Student: The target is a bacterial MIP18 family-like domain-containing protein. Where does this 77-residue minibinder sit on it?

Target sequence: MLSESEVYDALRGVEDPEAGMSIVDLGLVYGVDVTPTRIHVRMTMTSPACPVAPYIVEESVAAIRTAAPGVPDVDVELVWDPPWTPERMSAAARERFGWGGESV

Starting binder: SERRRLLREAIVDLAEYYREEMRVLERLADRKLAENRNASPETRRAIRRRFERYMREFEREYLAAMRELREELRRAQ

In silico complex, binder last:
Amino acid sequence: MLSESEVYDALRGVEDPEAGMSIVDLGLVYGVDVTPTRIHVRMTMTSPACPVAPYIVEESVAAIRTAAPGVPDVDVELVWDPPWTPERMSAAARERFGWGGESV
Amino acid sequence: SERRRLLREAIVDLAEYYREEMRVLERLADRKLAENRNASPETRRAIRRRFERYMREFEREYLAAMRELREELRRAQ
Repeated sequence: MLSESEVYDALRGVEDPEAGMSIVDLGLVYGVDVTPTRIHVRMTMTSPACPVAPYIVEESVAAIRTAAPGVPDVDVELVWDPPWTPERMSAAARERFGWGGESV
Repeated sequence: SERRRLLREAIVDLAEYYREEMRVLERLADRKLAENRNASPETRRAIRRRFERYMREFEREYLAAMRELREELRRAQ
């Protein structure tokens, strides 16, 4: 059975193509629930009107199915509460965007 | 009126946003096809259909949002 940590590792390979960085580093993954028959991921987008959202969801499902081929139910759910904020980004992601004039 | 001016600006902004985001989807499709240049014709066709689906859904959302803005403009003083 895949651990929650191993699911996060699989999802690290999925990038937001607009940001050019991992959805995990962006803080888009709000939670992962694992049972022997189901993996359920709750995730969000940086903006509610994101046209690449279905791409990211489908890539996330594919990454998890590759990592856990024996799990029949893989569900990636978009959620909007709480809204995403830049404070959810990892330290590495924040360094990449830098100290930039827009952030303060 | 101020409301009519803001609505006209929103219509222009929405159209620009749509064009920019469609370019993002097009570049993403091109990248996926390049990564799969040696894949079977069936695989490559599936990639194209996948991105056509994303583009159709986004266009549908755009047209609905644009209809609402134009209707609000028509009603505004």

Tutor: Its two helices lie across the target's loop residues Pro17, Glu18 and Ala49 to Val52, and a target helix bearing Pro54, Tyr55, Glu58 and Glu59. The site mixes nonpolar rings with negative charges. Every structure and outcome here reflects a computed view of the interface, with nothing measured in a lab.

Student: The first trial puts lysine in place of Arg50, on the binder's second helix. What happens?

Tutor: That is expected to hurt. Arg50 rests against the target's Tyr55 and forms salt bridges with Glu58 and Glu59, whereas the lysine variant cannot be placed reliably. Arginine's broad, flat charged group probably serves these partners better.

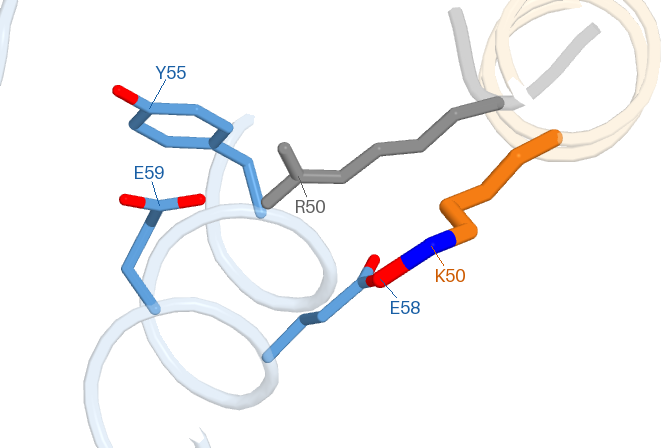
Lysine (orange) in place of binder Arg50 (gray), with the target's Tyr55, Glu58 and Glu59 in blue. These views use one predicted model apiece and draw its polar contacts as dashes; some don't hold up in repeat predictions, and the text doesn't count them.

Student: And alanine in place of Leu28, on the binder's first helix?

Tutor: The calculation disfavors it. Leu28 touches the target's Pro17 and Tyr55, and with alanine the binder's position becomes uncertain. A methyl group is probably too short to reach those rings.

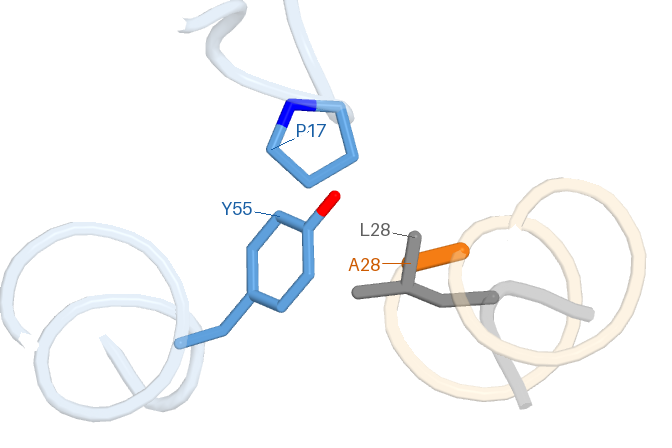
Alanine in place of binder Leu28, near target Pro17 and Tyr55.

Student: What about tyrosine in place of Lys32, further along that helix?

Tutor: It is expected to reduce affinity, so the starting design stays. Lys32 pairs with the target's Glu59, a salt bridge that neutral tyrosine cannot form. That loss may be the cause, though the variant gives no trustworthy complex to inspect.

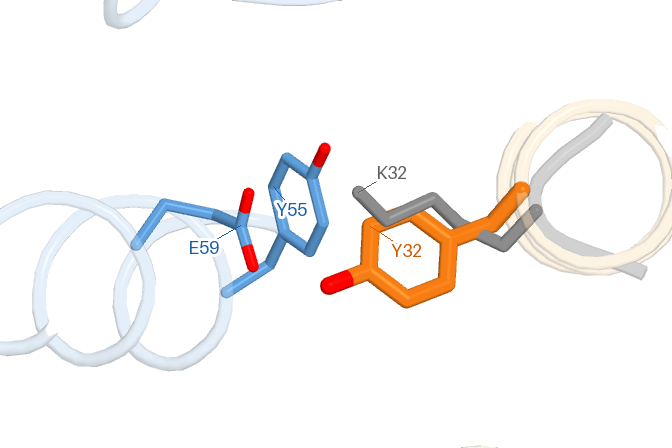
Tyrosine in place of binder Lys32, overlaid on the earlier design's pose beside target Tyr55 and Glu59.

Student: How does tryptophan in place of Phe58 fare, on the binder's second helix?

Tutor: It is expected to help, and this becomes the best design so far. Both side chains lie against the target's Pro51. Aromatic faces suit proline rings, and tryptophan's larger face may cover this one more fully.

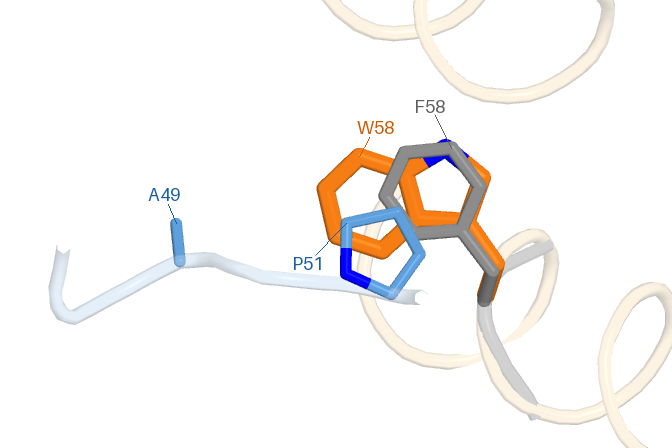
Tryptophan in place of binder Phe58, with target Ala49 and Pro51.

Student: Next is glutamine in place of Glu61, on the same helix.

Tutor: Predicted affinity is about the same, and the mutation is not kept. Neither residue makes lasting contact with the target, which may be why the charge matters little.

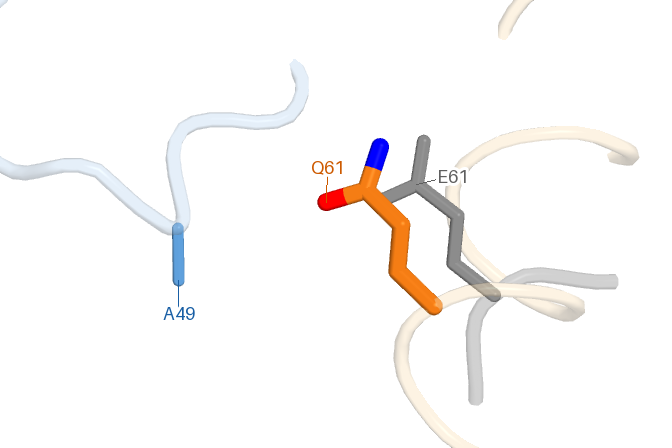
Glutamine in place of binder Glu61, shown with target Ala49.

Student: What of glycine in place of Ala39, in the binder's loop, together with phenylalanine in place of Trp58?

Tutor: The pair is expected to hurt. Position 39 has no stable target contact either way, and phenylalanine still meets the target's Pro51. Undoing the earlier gain is the likely cause, but this trial cannot exclude an effect of glycine.

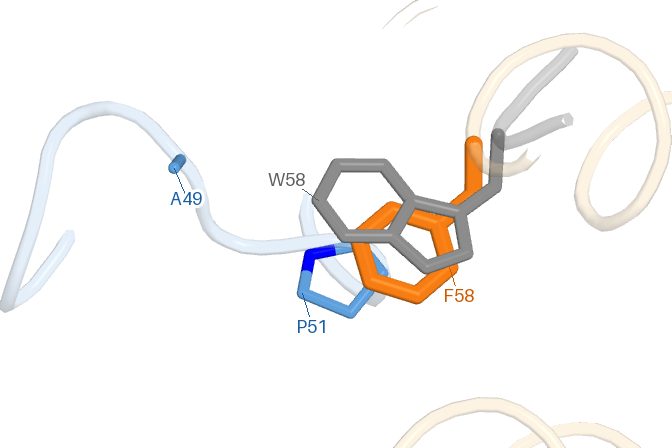
Phenylalanine in place of binder Trp58, beside target Ala49 and Pro51.

Student: With Trp58 retained, what does lysine in place of Arg50 do?

Tutor: Again it is disfavored. Arginine bridges to the target's Glu58 and Glu59, while lysine keeps only Glu58. Positive charge alone seems insufficient here.

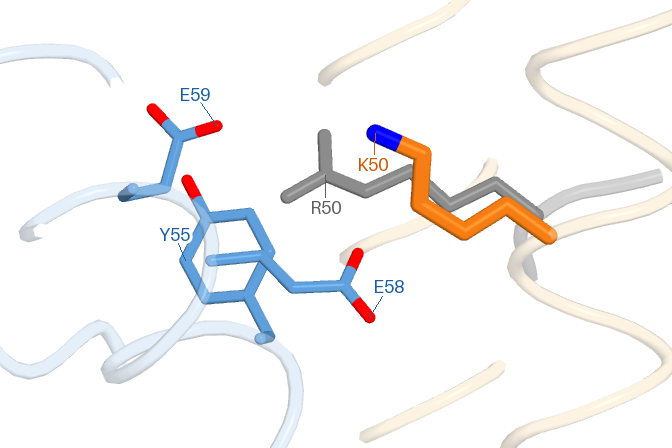
Lysine in place of binder Arg50, facing target Tyr55, Glu58 and Glu59.

Student: And lysine in place of Glu21, on the binder's first helix?

Tutor: This is expected to enhance affinity, and it is carried forward. Glu21 sits near the target's Glu18, negative beside negative. Lysine forms a salt bridge there and keeps the contact with target Pro51, while binder Lys32 settles against target Tyr55. Relief of the repulsion plausibly contributes.

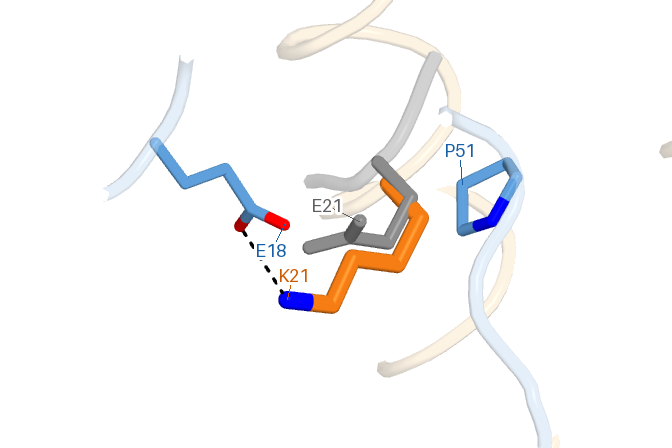
Lysine in place of binder Glu21, with target Glu18 and Pro51.

Student: One helical turn along, what about phenylalanine in place of Val24?

Tutor: The calculation is essentially indifferent, so valine stays. Valine touches the target's Glu18, and phenylalanine reaches Pro17 and Val52 as well. The contacts don't explain why that wider reach brings no gain.

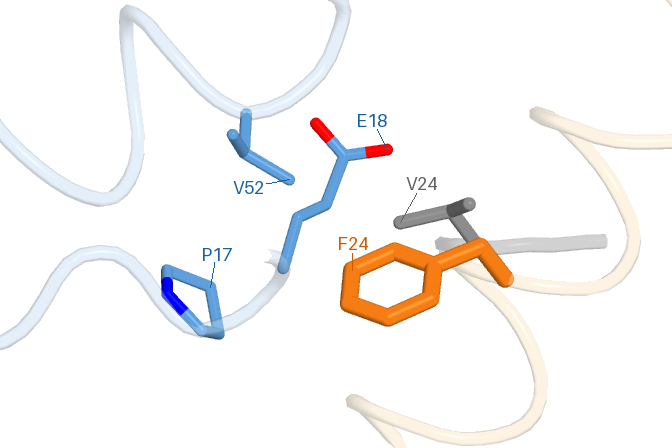
Phenylalanine in place of binder Val24, among target Pro17, Glu18 and Val52.

Student: Suppose that helix takes glutamate in place of Ala15 and glutamine in place of Lys21.

Tutor: Together they are expected to reduce affinity. Glutamine still touches the target's Pro51 but loses the salt bridge to Glu18, and neither residue at 15 engages the target steadily. Both mutations make the binder more negative, perhaps unhelpful against an acidic site, but their effects can't be separated.

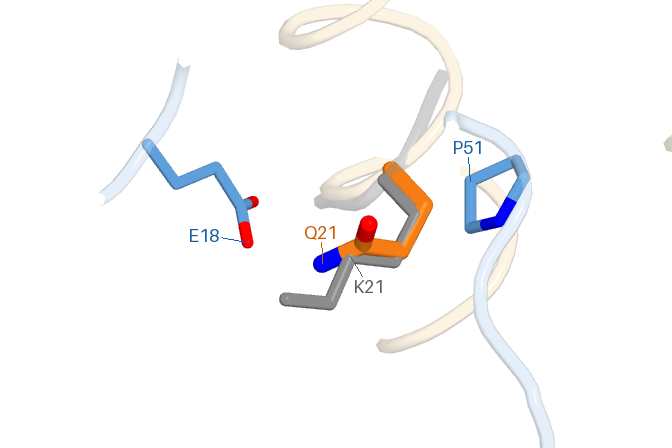
Glutamine in place of binder Lys21, near target Glu18 and Pro51.

Student: What does valine in place of the binder's Trp58 do?

Tutor: It is expected to hurt badly. In the best design so far, tryptophan covers the target's Ala49 and Pro51, and with valine no dependable arrangement emerges. A small, branched side chain presumably cannot span that loop.

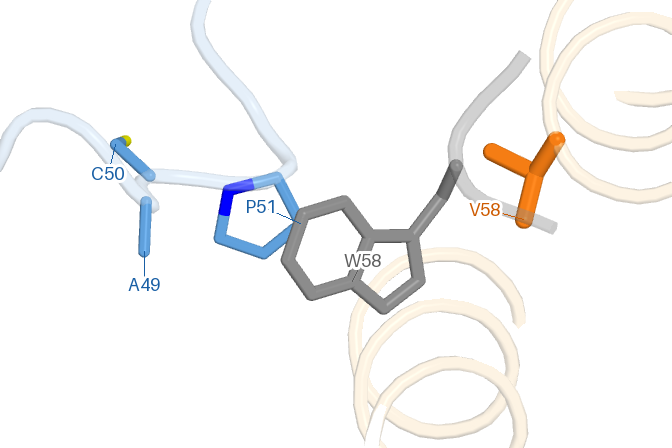
Valine in place of binder Trp58, with target Ala49, Cys50 and Pro51.

Student: How about lysine in place of Ala15 with glycine in place of Lys21?

Tutor: The calculation favors this pair, and both join the best design so far. Glycine gives up the salt bridge to the target's Glu18 and only grazes Pro51, while Lys15, like alanine, has no consistent target partner. These contacts don't account for the gain, and neither mutation can be credited alone. The salt bridge does appear dispensable.

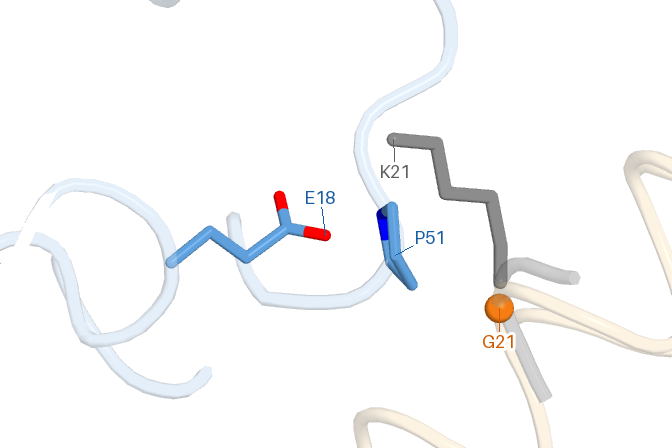
Glycine in place of binder Lys21, beside target Glu18 and Pro51.

Student: Then valine in place of Gly21, plus isoleucine in place of Phe51 on the binder's second helix?

Tutor: That is strongly disfavored. Beforehand, Gly21 brushes the target's Pro51 and Phe51 leans on the target's Tyr55; afterward, the binder's placement is unreliable. Valine may fit poorly, the aromatic ring may be missed, or both.

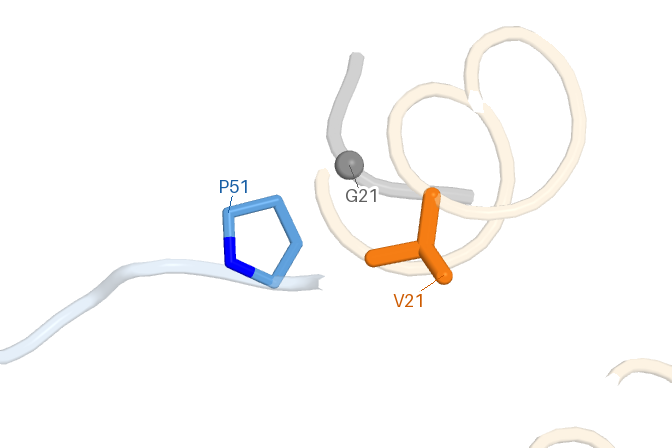
Valine in place of binder Gly21, next to target Pro51.

Student: What about phenylalanine in place of Trp58, this time alone?

Tutor: It is expected to reduce affinity. Tryptophan now spans the target's Ala49, Cys50 and Pro51, whereas phenylalanine reaches only Pro51. With no accompanying mutation, this supports the idea that the larger ring system matters.

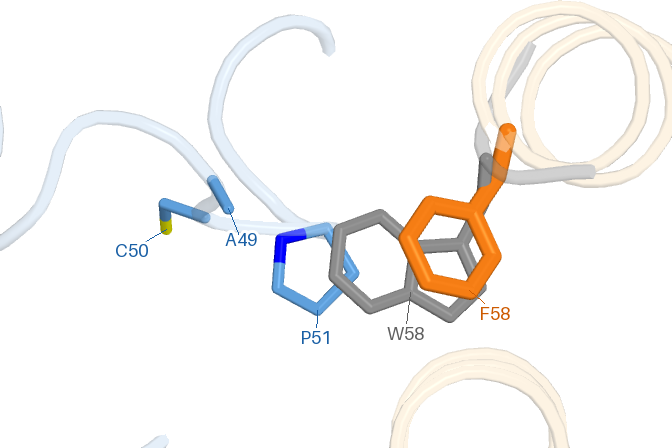
Phenylalanine in place of binder Trp58, with target Ala49, Cys50 and Pro51.

Student: And arginine in place of Glu57 with methionine in place of Trp58, its neighbor on the binder?

Tutor: They are expected to hurt a great deal. Glu57 scarcely meets the target's Pro54, while Trp58 covers the target loop from Ala49 to Pro51. The variant has no credible docked position. Losing tryptophan is the likelier cause, given the other trials there, though arginine may contribute.

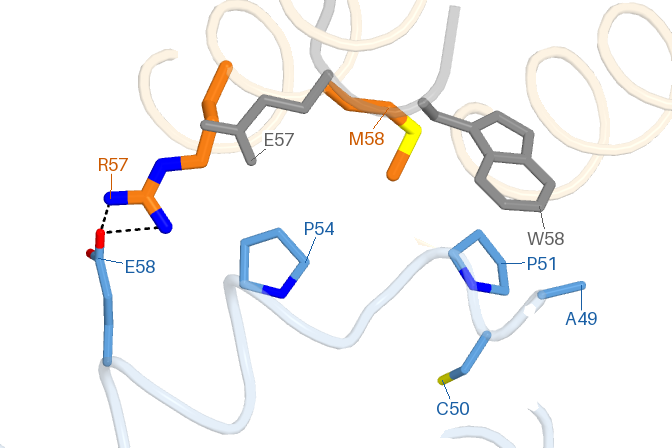
Methionine in place of binder Trp58 and arginine in place of Glu57, with target Ala49, Cys50, Pro51, Pro54 and Glu58.

Student: What if the binder has lysine in place of Arg50 and aspartate in place of Phe51?

Tutor: Affinity is expected to fall sharply. Arginine's hold on the target's Tyr55, Glu58 and Glu59 dwindles to a faint touch of lysine on Glu58. Aspartate loses phenylalanine's contact with Tyr55 and brings negative charge toward an acidic patch. Lysine is disfavored alone in earlier designs, but aspartate's share is unknown.

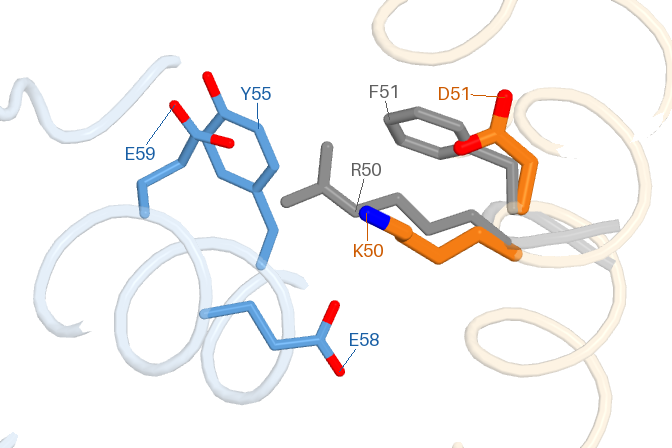
Lysine in place of binder Arg50 and aspartate in place of Phe51, with target Tyr55, Glu58 and Glu59.

Student: On the same helix, how do tryptophan in place of Phe51 and isoleucine in place of Tyr54 fare?

Tutor: The calculation heavily disfavors them. Tryptophan keeps the contact with target Tyr55. Isoleucine still touches target Pro54 and Tyr55, but lacks tyrosine's packing and hydrogen bond with Glu58. Elsewhere, binder Leu25 gains target Val52 and binder Leu28 loses target Tyr55. The missing hydrogen bond may matter, though either mutation could disturb the fit.

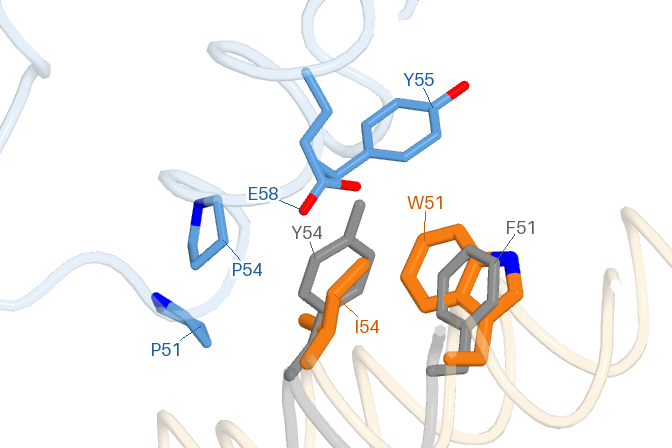
Isoleucine in place of binder Tyr54 and tryptophan in place of Phe51, with target Pro51, Pro54, Tyr55 and Glu58.

Student: And tryptophan in place of Tyr54 by itself?

Tutor: It is expected to reduce affinity greatly. Tryptophan still meets the target's Pro54, Tyr55 and Glu58, but the hydrogen bond to Glu58 is gone. Binder Arg50 also loses target Tyr55 and Glu59, although binder Lys32 picks up a salt bridge to Glu59. Tyrosine seems to supply a well-placed hydroxyl without displacing its neighbor.

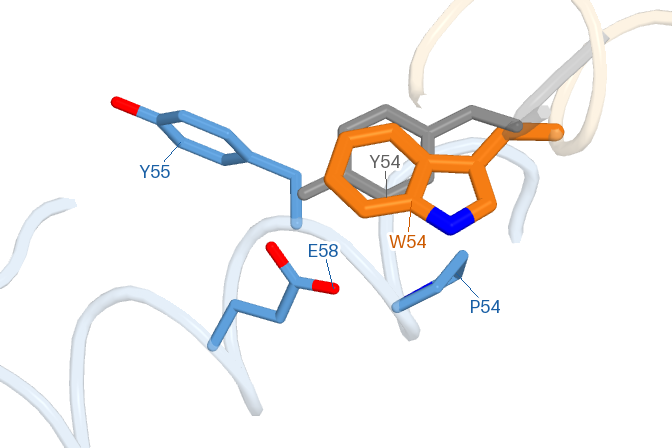
Tryptophan in place of binder Tyr54, beside target Pro54, Tyr55 and Glu58.

Student: What about histidine in place of Arg53, the adjacent binder residue?

Tutor: That is expected to hurt, so arginine stays. It forms a salt bridge with the target's Glu58, while histidine holds no lasting contact, probably because it is shorter and mostly uncharged.

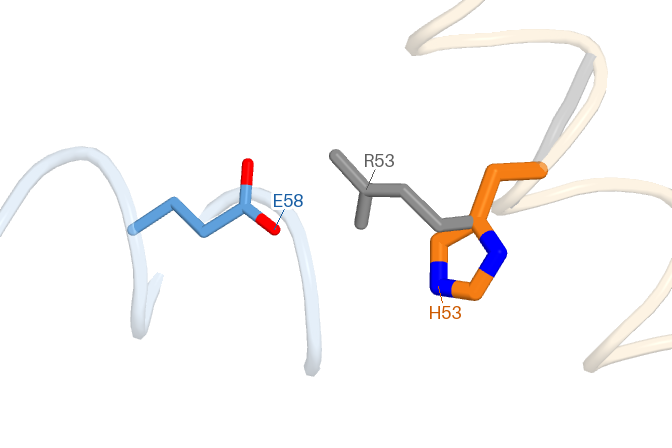
Histidine in place of binder Arg53, with target Glu58.

Student: Which design comes out best overall?

Tutor: The one with lysine in place of Ala15, glycine in place of Glu21 and tryptophan in place of Phe58. The calculation favors it far above the start and predicts its interface with confidence.

Final binder: SERRRLLREAIVDLKEYYREGMRVLERLADRKLAENRNASPETRRAIRRRFERYMREWEREYLAAMRELREELRRAQ

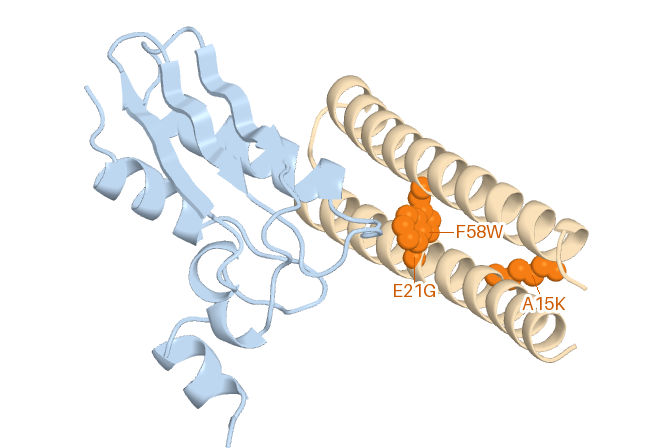
The whole final complex, with the target pale blue, the binder pale orange and side chains that differ from the start as orange spheres.

Student: So what does this target want from a binder?

Tutor: The predictions favor aromatic residues and arginines along the binder's second helix. Trp58 offers a broad face to the target loop from Ala49 to Pro51. Tyr54 lies against target Pro54 and Tyr55 and hydrogen bonds to Glu58. Arg50 pairs with target Glu58 and Glu59, and Arg53 with Glu58. Phe51 adds a ring against target Tyr55, though it is never mutated alone.

On the binder's first helix, they favor leucine's nonpolar reach at 28, against target Pro17 and Tyr55, and accept valine or phenylalanine at 24. Binder Tyr17 hydrogen bonds to the backbone of target Ala49, and binder Leu25 touches target Pro51, but both are untested. Glycine at 21 does best in company with Lys15, for reasons that remain unclear.

The predictions argue against a negative charge at binder position 21, smaller side chains at 28 or 58, tyrosine at 32, and even similar-looking replacements for Arg50, Arg53 or Tyr54.